# Nanobody design against the Eubacteriales ferric uptake regulation protein

Target, the ferric uptake regulation protein from Eubacteriales: MPKYAEEILAAVTELQQHPTAEQVFLEMKREHPSIALGTVYKHLNGLAEEGLLLRITEQGSPDRYDRTERHDHLICSRCGKIADVHLPDIQSRIEHALGREILSYDLKIRYICPDCRKQEENNAEGGTQ

Starting nanobody (VHH), numbered sequentially along the chain: QVQLQESGGGLVQAGGSLRLSCAASGSIFRFLDMGWYRQAPGKEREFVATISGSGVTRYADSVKGRFTISRDNAKNTVYLQMNSLKPEDTAVYYCAVERGYIRGNPNYVRYWGQGTQVTVSS

The two are predicted to dock like this:
């Protein structure tokens, strides 16, 4: 049993939402003040390889980690915030279009989140401040 | 490594019920996605049911409405309640630890149990 596995799994799946390795590291330091960030990276990536965590990669952003339960992700193109979404019947629609069964799919949906959309409205040229 | 031990198999008449149990080792059970698979003689091992760490379930079409997968995290145990059993349900049943993002495919199972025989007589 890897050292820290239960605590790291709890940090990712119970205590945080889509954390980065640094966010997990800060959580782990609460009980393990001398833990190194590299150790946390090693455990997170090992758990992802074992299929116990999902690693979410986005170009230009730190990797985030999540529970393995299937959810689709909305990713804000401005701030990178990830929201979970469940879209019914997507697998069936994909299978119909392909004419064959599939094992799984990953769906990342890029959008502008409500907070960032409100920020853009407030910052528009010639607008109020 | 997670060790898995199935129990509860046996002989039962068609229309009967049976409950399988699978005890898992270790402190991380509540985070594991678990599954049941079965293999009839001369056939490939096939998906029966899966339950995620958070309790989300999925079933093969052939067992929907008859079988129920459940878990007890305090006992590190996953269960398969099998009702309205048919002779075609006769198989060795295997407990499995799933690879979470690919569940229900025997080629991607992380760890297998030893199996327990279920025989349904007509």
């Amino acid at each position: 049993m890897p050292k820290y596995a239960e605590e790291i799994l709890a940090a990712v799946t119970e205590l945080q939402q889509h954390p980065t390795a640094e966010q997990v590291f800060l959580e782990m330091k609460r009980e393990h003040p001398s833990i190194a960030l590299g150790t946390v990276y090693k455990h997170l990536n090992g758990l992802a390889e074992e299929g116990l965590l999902l690693r979410i990669t986005e170009q230009g952003s730190p990797d985030r980690y999540d529970r393995t339960e299937r959810h689709d992700h909305l990713i804000c193109s401005r701030c990178g915030k990830i929201a979970d979404v469940h879209l019914p019947d997507i697998q069936s629609r994909i299978e119909h279009a392909l004419g064959r069964e599939i094992l799984s799919y990953d769906l990342k949906i890029r959008y502008i989140c409500p907070d960032c959309r409100k920020q853009e409205e407030n910052n528009a040229e010639g607008g109020t401040q | 490594q997670v060790q898995l031990q199935e129990s509860g198999g046996g002989l039962v008449q068609a229309g009967g019920s049976l409950r399988l149990s699978c005890a898992a080792s270790g402190s991380i059970f509540r985070f594991l996605d678990m599954g049941w698979y079965r293999q009839a003689p001369g056939k490939e091992r096939e998906f029966v049911a899966t339950i995620s760490g958070s309790g989300v379930t999925r079933y093969a079409d052939s067992v929907k409405g008859r079988f129920t997968i459940s878990r007890d995290n305090a006992k590190n145990t996953v269960y398969l309640q099998m009702n309205s059993l048919k002779p075609e349900d006769t198989a060795v049943y295997y407990c499995a630890v799933e690879r979470g993002y690919i569940r229900g495919n025997p080629n991607y199972v992380r760890y297998w149990g030893q199996g327990t025989q279920v025989t349904v007589s007509s």

Every structure and effect described here comes from computational prediction rather than measurement.

## Target Leu52 and Glu50

Step 1 makes the edit L32A in CDR1, and the design ranks far lower than the starting nanobody. Binder Leu32 packs against target Leu52, whereas with alanine the prediction finds no reliable placement for the nanobody. A methyl group probably cannot fill the space that leucine occupies in this hydrophobic contact. The starting design remains the current lead.

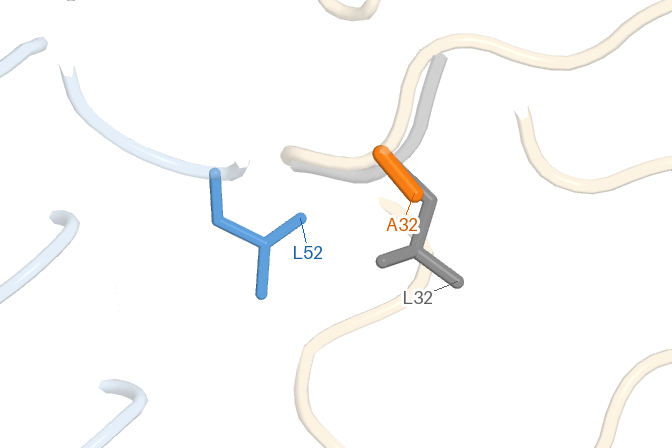
L32A beside target Leu52, with the old side chain in gray, the new one in orange and target residues in blue. The close-ups each come from a single predicted structure, whose polar contacts are dashed; the discussion ignores those that don't recur across predictions.

In step 2, R110A in CDR3 improves predicted binding. Binder Arg110 lies against target Glu50, forming a salt bridge with it and a hydrogen bond to its backbone, while alanine hardly reaches it. Elsewhere, binder Arg99 gains a hydrogen bond to that same backbone and packs on target Gly51, and binder Ser52 settles against target Glu69. The two arginines may be competing for one site, so that removing Arg110 lets Arg99 fit more closely. The R110A design becomes the current lead.

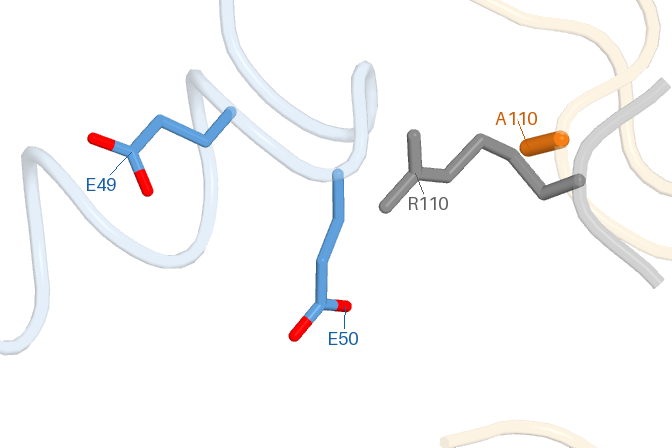
R110A with target Glu49 and Glu50.

## The target's Glu69 loop, N-terminal helix and Gly51 region

Step 3 tries Y101F in CDR3, and the predicted effect is negative. Binder Tyr101 rests on target Leu54, Thr68, Glu69 and Arg70. Phenylalanine keeps only Leu54, and binder Arg99 loses its packing on target Gly51. Without the hydroxyl, the ring seems to sit less well against this polar loop. The edit is dropped.

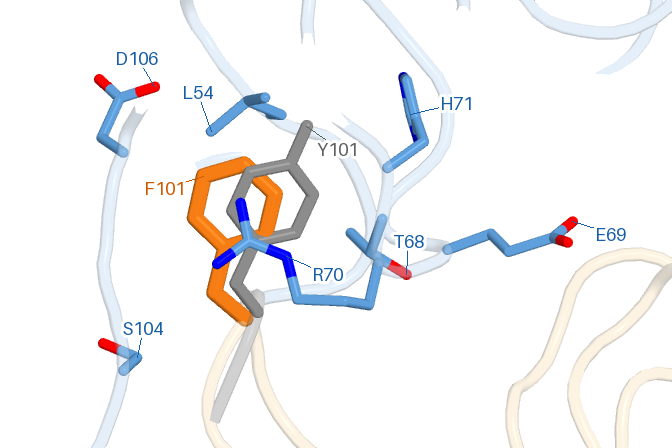
Y101F with target Leu54, Thr68, Glu69 and Arg70 among the residues shown.

With S52Q in CDR2, step 4 scores below the current lead. Binder Ser52 both hydrogen-bonds to target Glu69 and packs against it, but glutamine makes only glancing contact. Binder Tyr101 also comes away from Glu69, and binder Arg99 from target Gly51. Although glutamine can donate hydrogen bonds, it is probably too long for a carboxylate this close. Serine stays.

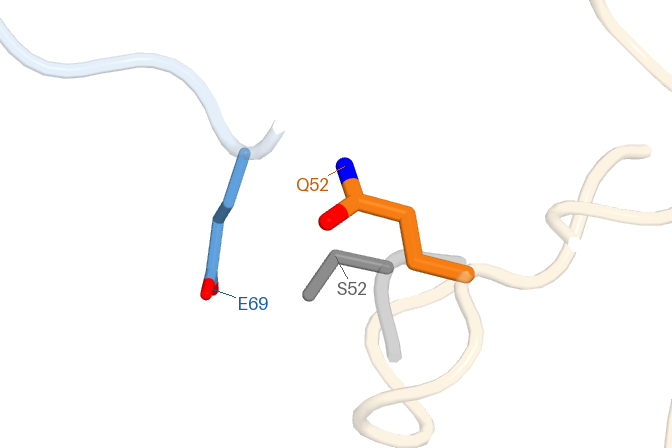
S52Q next to target Glu69.

Step 5 introduces I28Y in CDR1, and predicted binding is greatly reduced. Binder Ile28 packs on Ala5, Glu6 and Leu9 of the target's N-terminal helix. The tyrosine variant yields no dependable model of the complex, so its contacts cannot be read. A plausible inference is that this patch accommodates a compact aliphatic group but not a long ring with a polar tip. Isoleucine is retained.

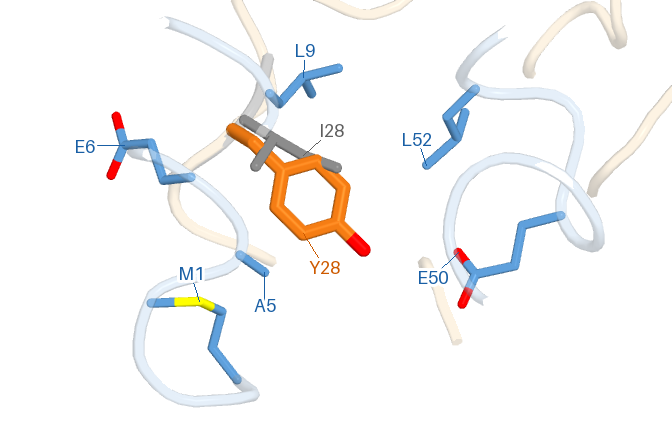
I28Y with target Ala5, Glu6, Leu9 and nearby residues.

The modelled interaction gets weaker with R99S, the CDR3 edit of step 6. Binder Arg99 hydrogen-bonds to the backbone of target Glu49 and Glu50 and packs on Gly51, while serine only brushes Glu50 and Gly51. Binder Ile102 picks up packing on target Gln91 and Ser104, without making up the loss. Arginine's length and hydrogen-bond donors likely suit the exposed carbonyls at this helix end, and it stays.

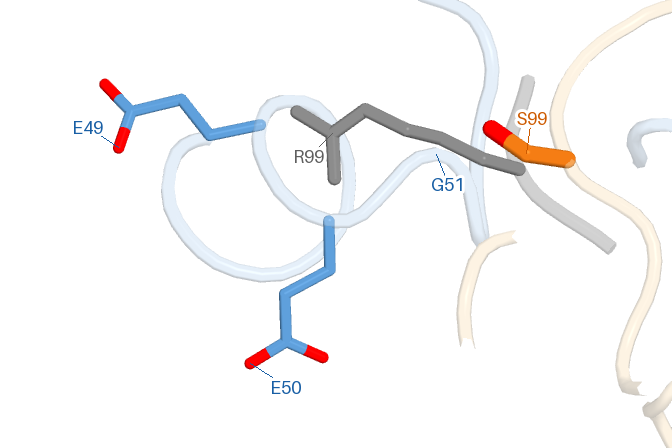
R99S with target Glu49, Glu50 and Gly51.

Step 7, R103T in CDR3, ranks lower than the current lead. Binder Arg103 hydrogen-bonds to the backbone of target Thr68, and threonine has no lasting contact with the target. A new hydrogen bond from binder Asp33 to Thr68 does not compensate. The short side chain presumably cannot span the gap, and the edit is set aside.

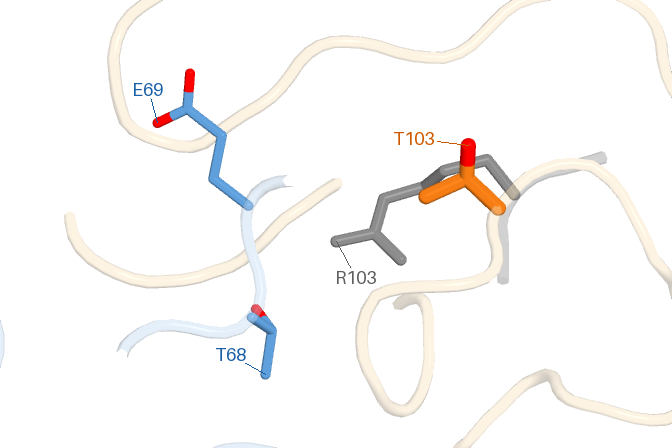
R103T near target Thr68 and Glu69.

For Y101L in step 8, the predicted effect is positive. Leucine keeps the packing of binder Tyr101 on target Leu54 and gives up Thr68, Glu69 and Arg70. Binder Asp33 now packs on target Glu69, and the backbone of binder Ser54 hydrogen-bonds to it. Phenylalanine also keeps only Leu54 yet ranks lower, so the direct contacts do not explain the difference. Perhaps the smaller, non-aromatic leucine lets CDR1 and CDR2 move closer to the loop. The design with R110A and Y101L is now the current lead.

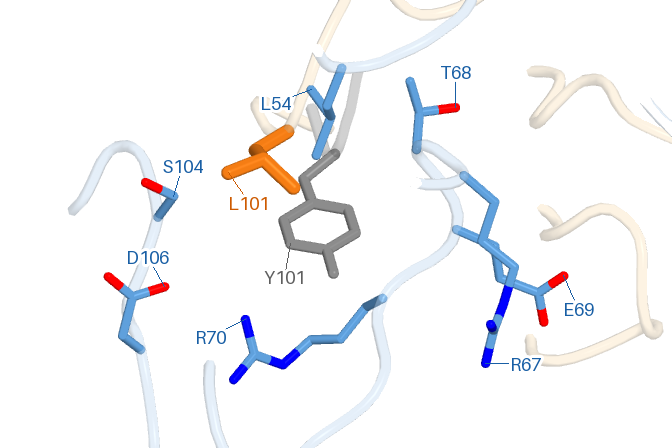
Y101L with target Leu54 and the stretch from Arg67 to Arg70.

## CDR3 along target Glu50 to Leu52

Step 9 makes the edit Y111N, which reduces predicted binding. Binder Tyr111 hydrogen-bonds to target Glu50, whereas asparagine holds no consistent contact. Binder Arg30 gains a salt bridge with target Glu14, but the balance is still unfavorable. Asparagine is polar too, so the missing property is probably tyrosine's reach. Tyrosine is kept.

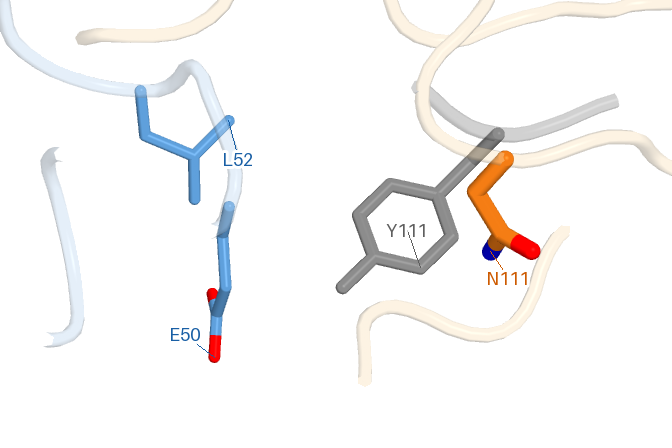
Y111N with target Glu50 and Leu52.

V97M, in step 10, scores far below the current lead. Binder Val97 only grazes target Leu52, and the longer methionine finds no stable contact at all. Binder Asp33 loses its packing on target Glu69 and binder Arg99 its hydrogen bond to the Glu49 backbone, while binder Ser27 gains a hydrogen bond to target Glu6. These scattered changes suggest that valine helps position the loops from the base of CDR3. The edit is discarded.

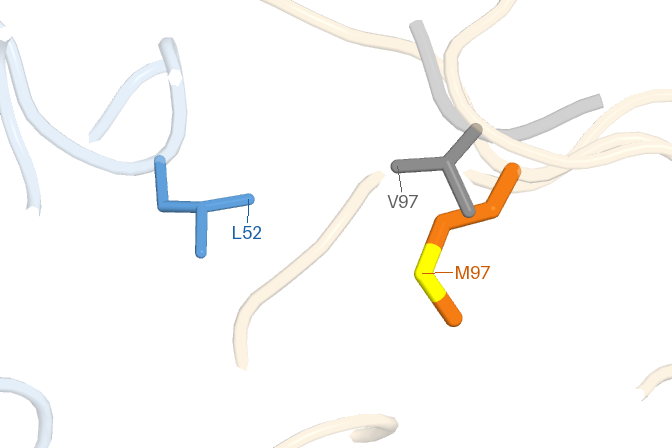
V97M beside target Leu52.

With G100S in step 11, the modelled interaction gets much weaker. Binder Gly100 forms a backbone-to-backbone hydrogen bond with target Gly51, and serine preserves it. The only contact lost is that of binder Asp33 on target Glu69, which hardly accounts for so large an effect. Where two backbones meet this closely, there may be no room for a side chain, or the loop may need a conformation that favors glycine. Glycine stays.

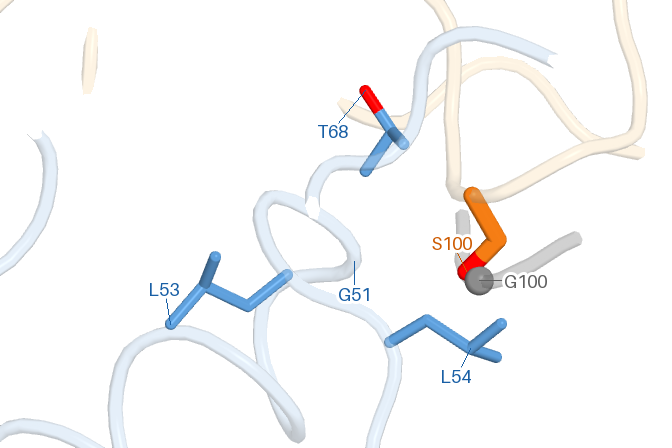
G100S with target Gly51, Leu53, Leu54 and Thr68.

## CDR2 and the middle of CDR3

Step 12 tests S52K, and the design ranks far lower. Lysine still packs on target Glu69, but it loses the hydrogen bond made by binder Ser52 and forms no salt bridge in exchange. Binder Asp33 slips off Glu69, while binder Ile102 gains packing on target Ser104. Together with the glutamine result, this suggests that a short hydrogen-bond donor matters more here than complementary charge. Serine is again retained.

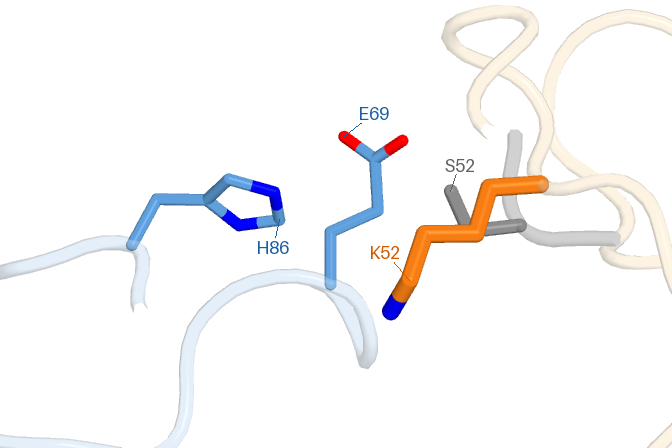
S52K with target Glu69 and His86.

Predicted binding is essentially unchanged by N105K in step 13. Binder Asn105 has only slight contact with target Leu103, whereas lysine forms salt bridges with target Glu95 and Glu101 and packs on the latter. Binder Leu101, Ile102 and Arg103 also gain contacts, with target Thr68, Ser104 and Gln91 respectively. The additions bring no net benefit, possibly because exposed ion pairs barely repay the cost of displacing water and ordering a flexible side chain. The current lead stands.

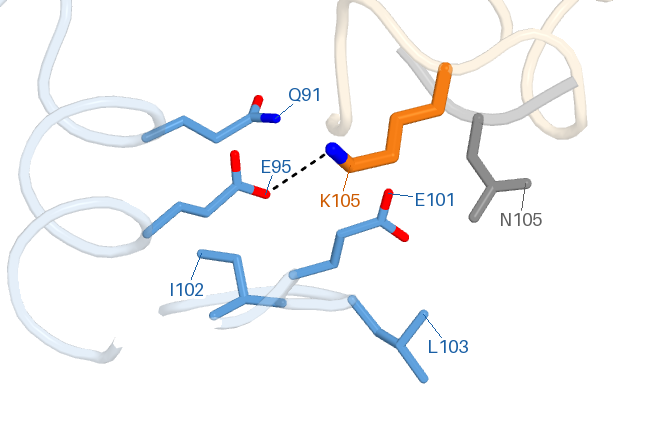
N105K with target Glu95, Glu101, Leu103 and their neighbors.

In step 14, I102N has a negative predicted effect. Binder Ile102 packs on target Leu103, while asparagine just skims Leu103 and Ser104. Binder Asp33 moves from target Glu69 to a hydrogen bond with Thr68, binder Asn105 packs on Leu103, and binder Ser52 loses its hydrogen bond to Glu69. A polar amide is likely a poor partner for leucine, though the wider rearrangement may contribute. Isoleucine stays.

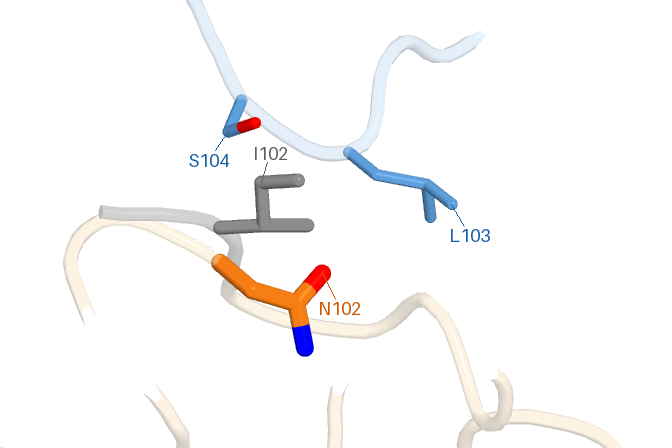
I102N with target Leu103 and Ser104.

Step 15, G100V, scores far below the current lead. Valine keeps the backbone hydrogen bond of binder Gly100 to target Gly51 and adds packing on target Leu52. However, binder Asp33 and Ser54 lose contacts with target Glu69, and binder Arg99 loses its hydrogen bond to the Glu49 backbone. Since both serine and valine are costly, even a small side chain here probably disturbs how the nanobody sits. The edit is not kept.

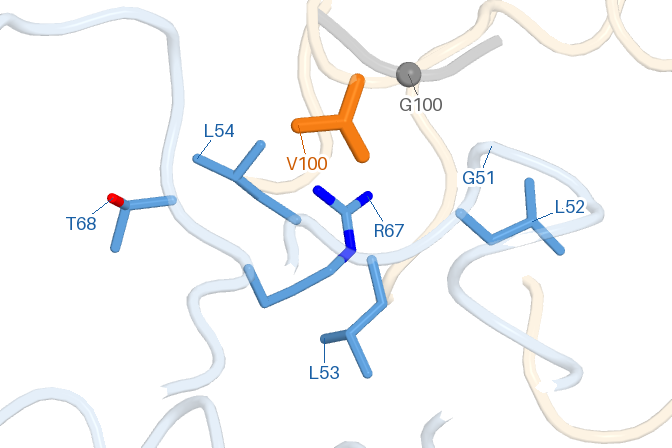
G100V with target Gly51 to Leu54, Arg67 and Thr68, the old binder laid onto the new pose.

## CDR1 and the base of CDR3

The modelled interaction gets stronger with D33N in step 16. Binder Asp33 packs on target Glu69, placing like charges close together. Asparagine instead hydrogen-bonds to both the side chain and the backbone of target Thr68. Binder Arg58 also gains a salt bridge with target Asp89, and binder Leu101 now packs on Thr68 and Glu69. The amide probably helps by removing repulsion and supplying a donor at almost the same size. D33N joins R110A and Y101L in the current lead.

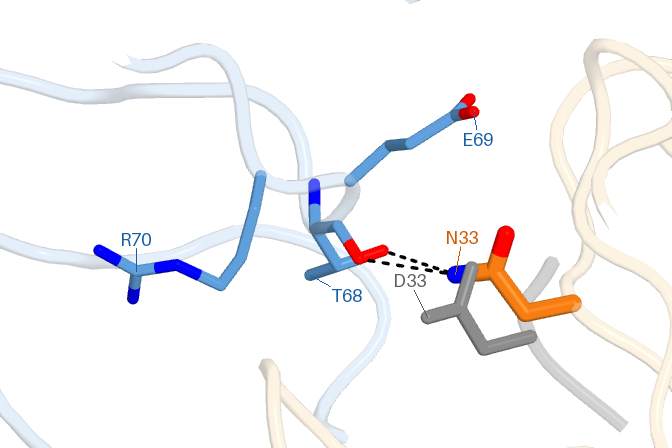
D33N with target Thr68, Glu69 and Arg70.

Step 17 tries V97L, which ranks lower than the current lead. Leucine packs properly on target Leu52, which binder Val97 only grazes, so the contacts do not explain the decline. As methionine is also unfavorable, the base of CDR3 may need the compact, β-branched shape of valine. Valine is retained.

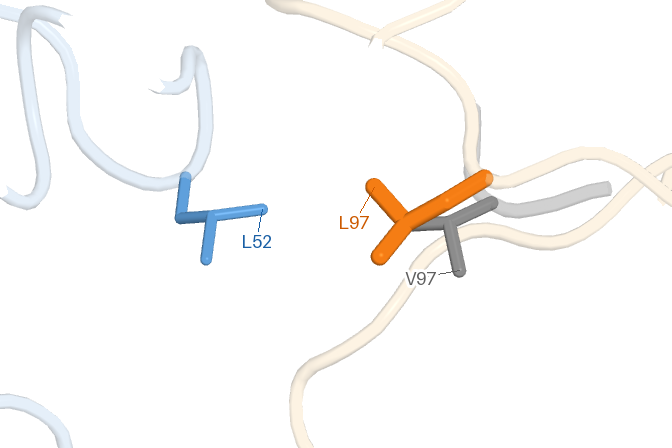
V97L beside target Leu52.

S27D, in step 18, leaves predicted binding about the same. Binder Ser27 packs on target Glu6, and aspartate does likewise. The added negative charge carries no evident penalty, perhaps because this edge of the interface is open to water. The edit is not carried forward.

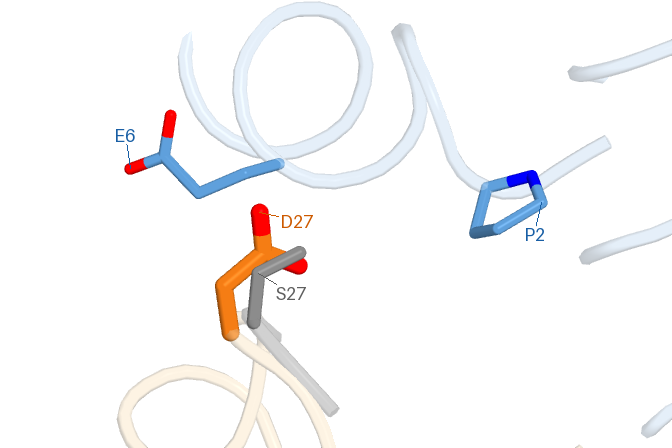
S27D with target Pro2 and Glu6.

## The assembled interface

The best design overall is the lead from step 16, carrying D33N, Y101L and R110A. It ranks far higher than the starting nanobody, and its interface is predicted with confidence.

Final sequence: QVQLQESGGGLVQAGGSLRLSCAASGSIFRFLNMGWYRQAPGKEREFVATISGSGVTRYADSVKGRFTISRDNAKNTVYLQMNSLKPEDTAVYYCAVERGLIRGNPNYVAYWGQGTQVTVSS

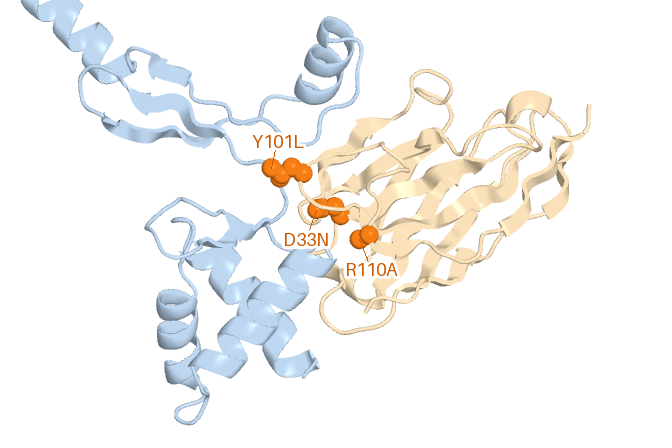
The whole final complex, with the target in pale blue, the binder in pale orange and the side chains that differ from the start as orange spheres.

## What the target wants from a binder

On the target's N-terminal helix and Leu52, the predictions favor aliphatic side chains of the right size, namely binder Ile28 and Leu32. Binder Phe31 and Arg30 add packing and a salt bridge on that helix, though neither is tested by an edit.

Along target Glu49 to Gly51, they favor backbone recognition by binder Arg99 and Gly100, with Tyr111 reaching Glu50. Valine is preferred at binder position 97, and alanine over arginine at 110.

At target Thr68 and Glu69, the modelled preference is for small neutral donors, binder Asn33 and Ser52, together with the long reach of Arg103. Binder Leu101 suits the neighboring target Leu54 better than either aromatic residue tried, and hydrophobic binder Ile102 suits target Leu103.

The predictions argue against adding a side chain at binder position 100, enlarging 28, 52 or 97, shortening 32, 99, 103 or 111, making 102 polar, and placing an acid at 33 beside target Glu69. The charges tried at 27 and 105 make little difference. Although the target presents many acidic residues here, extra salt bridges do not reliably improve predicted binding, and close fit with well-placed hydrogen bonds appears to matter more.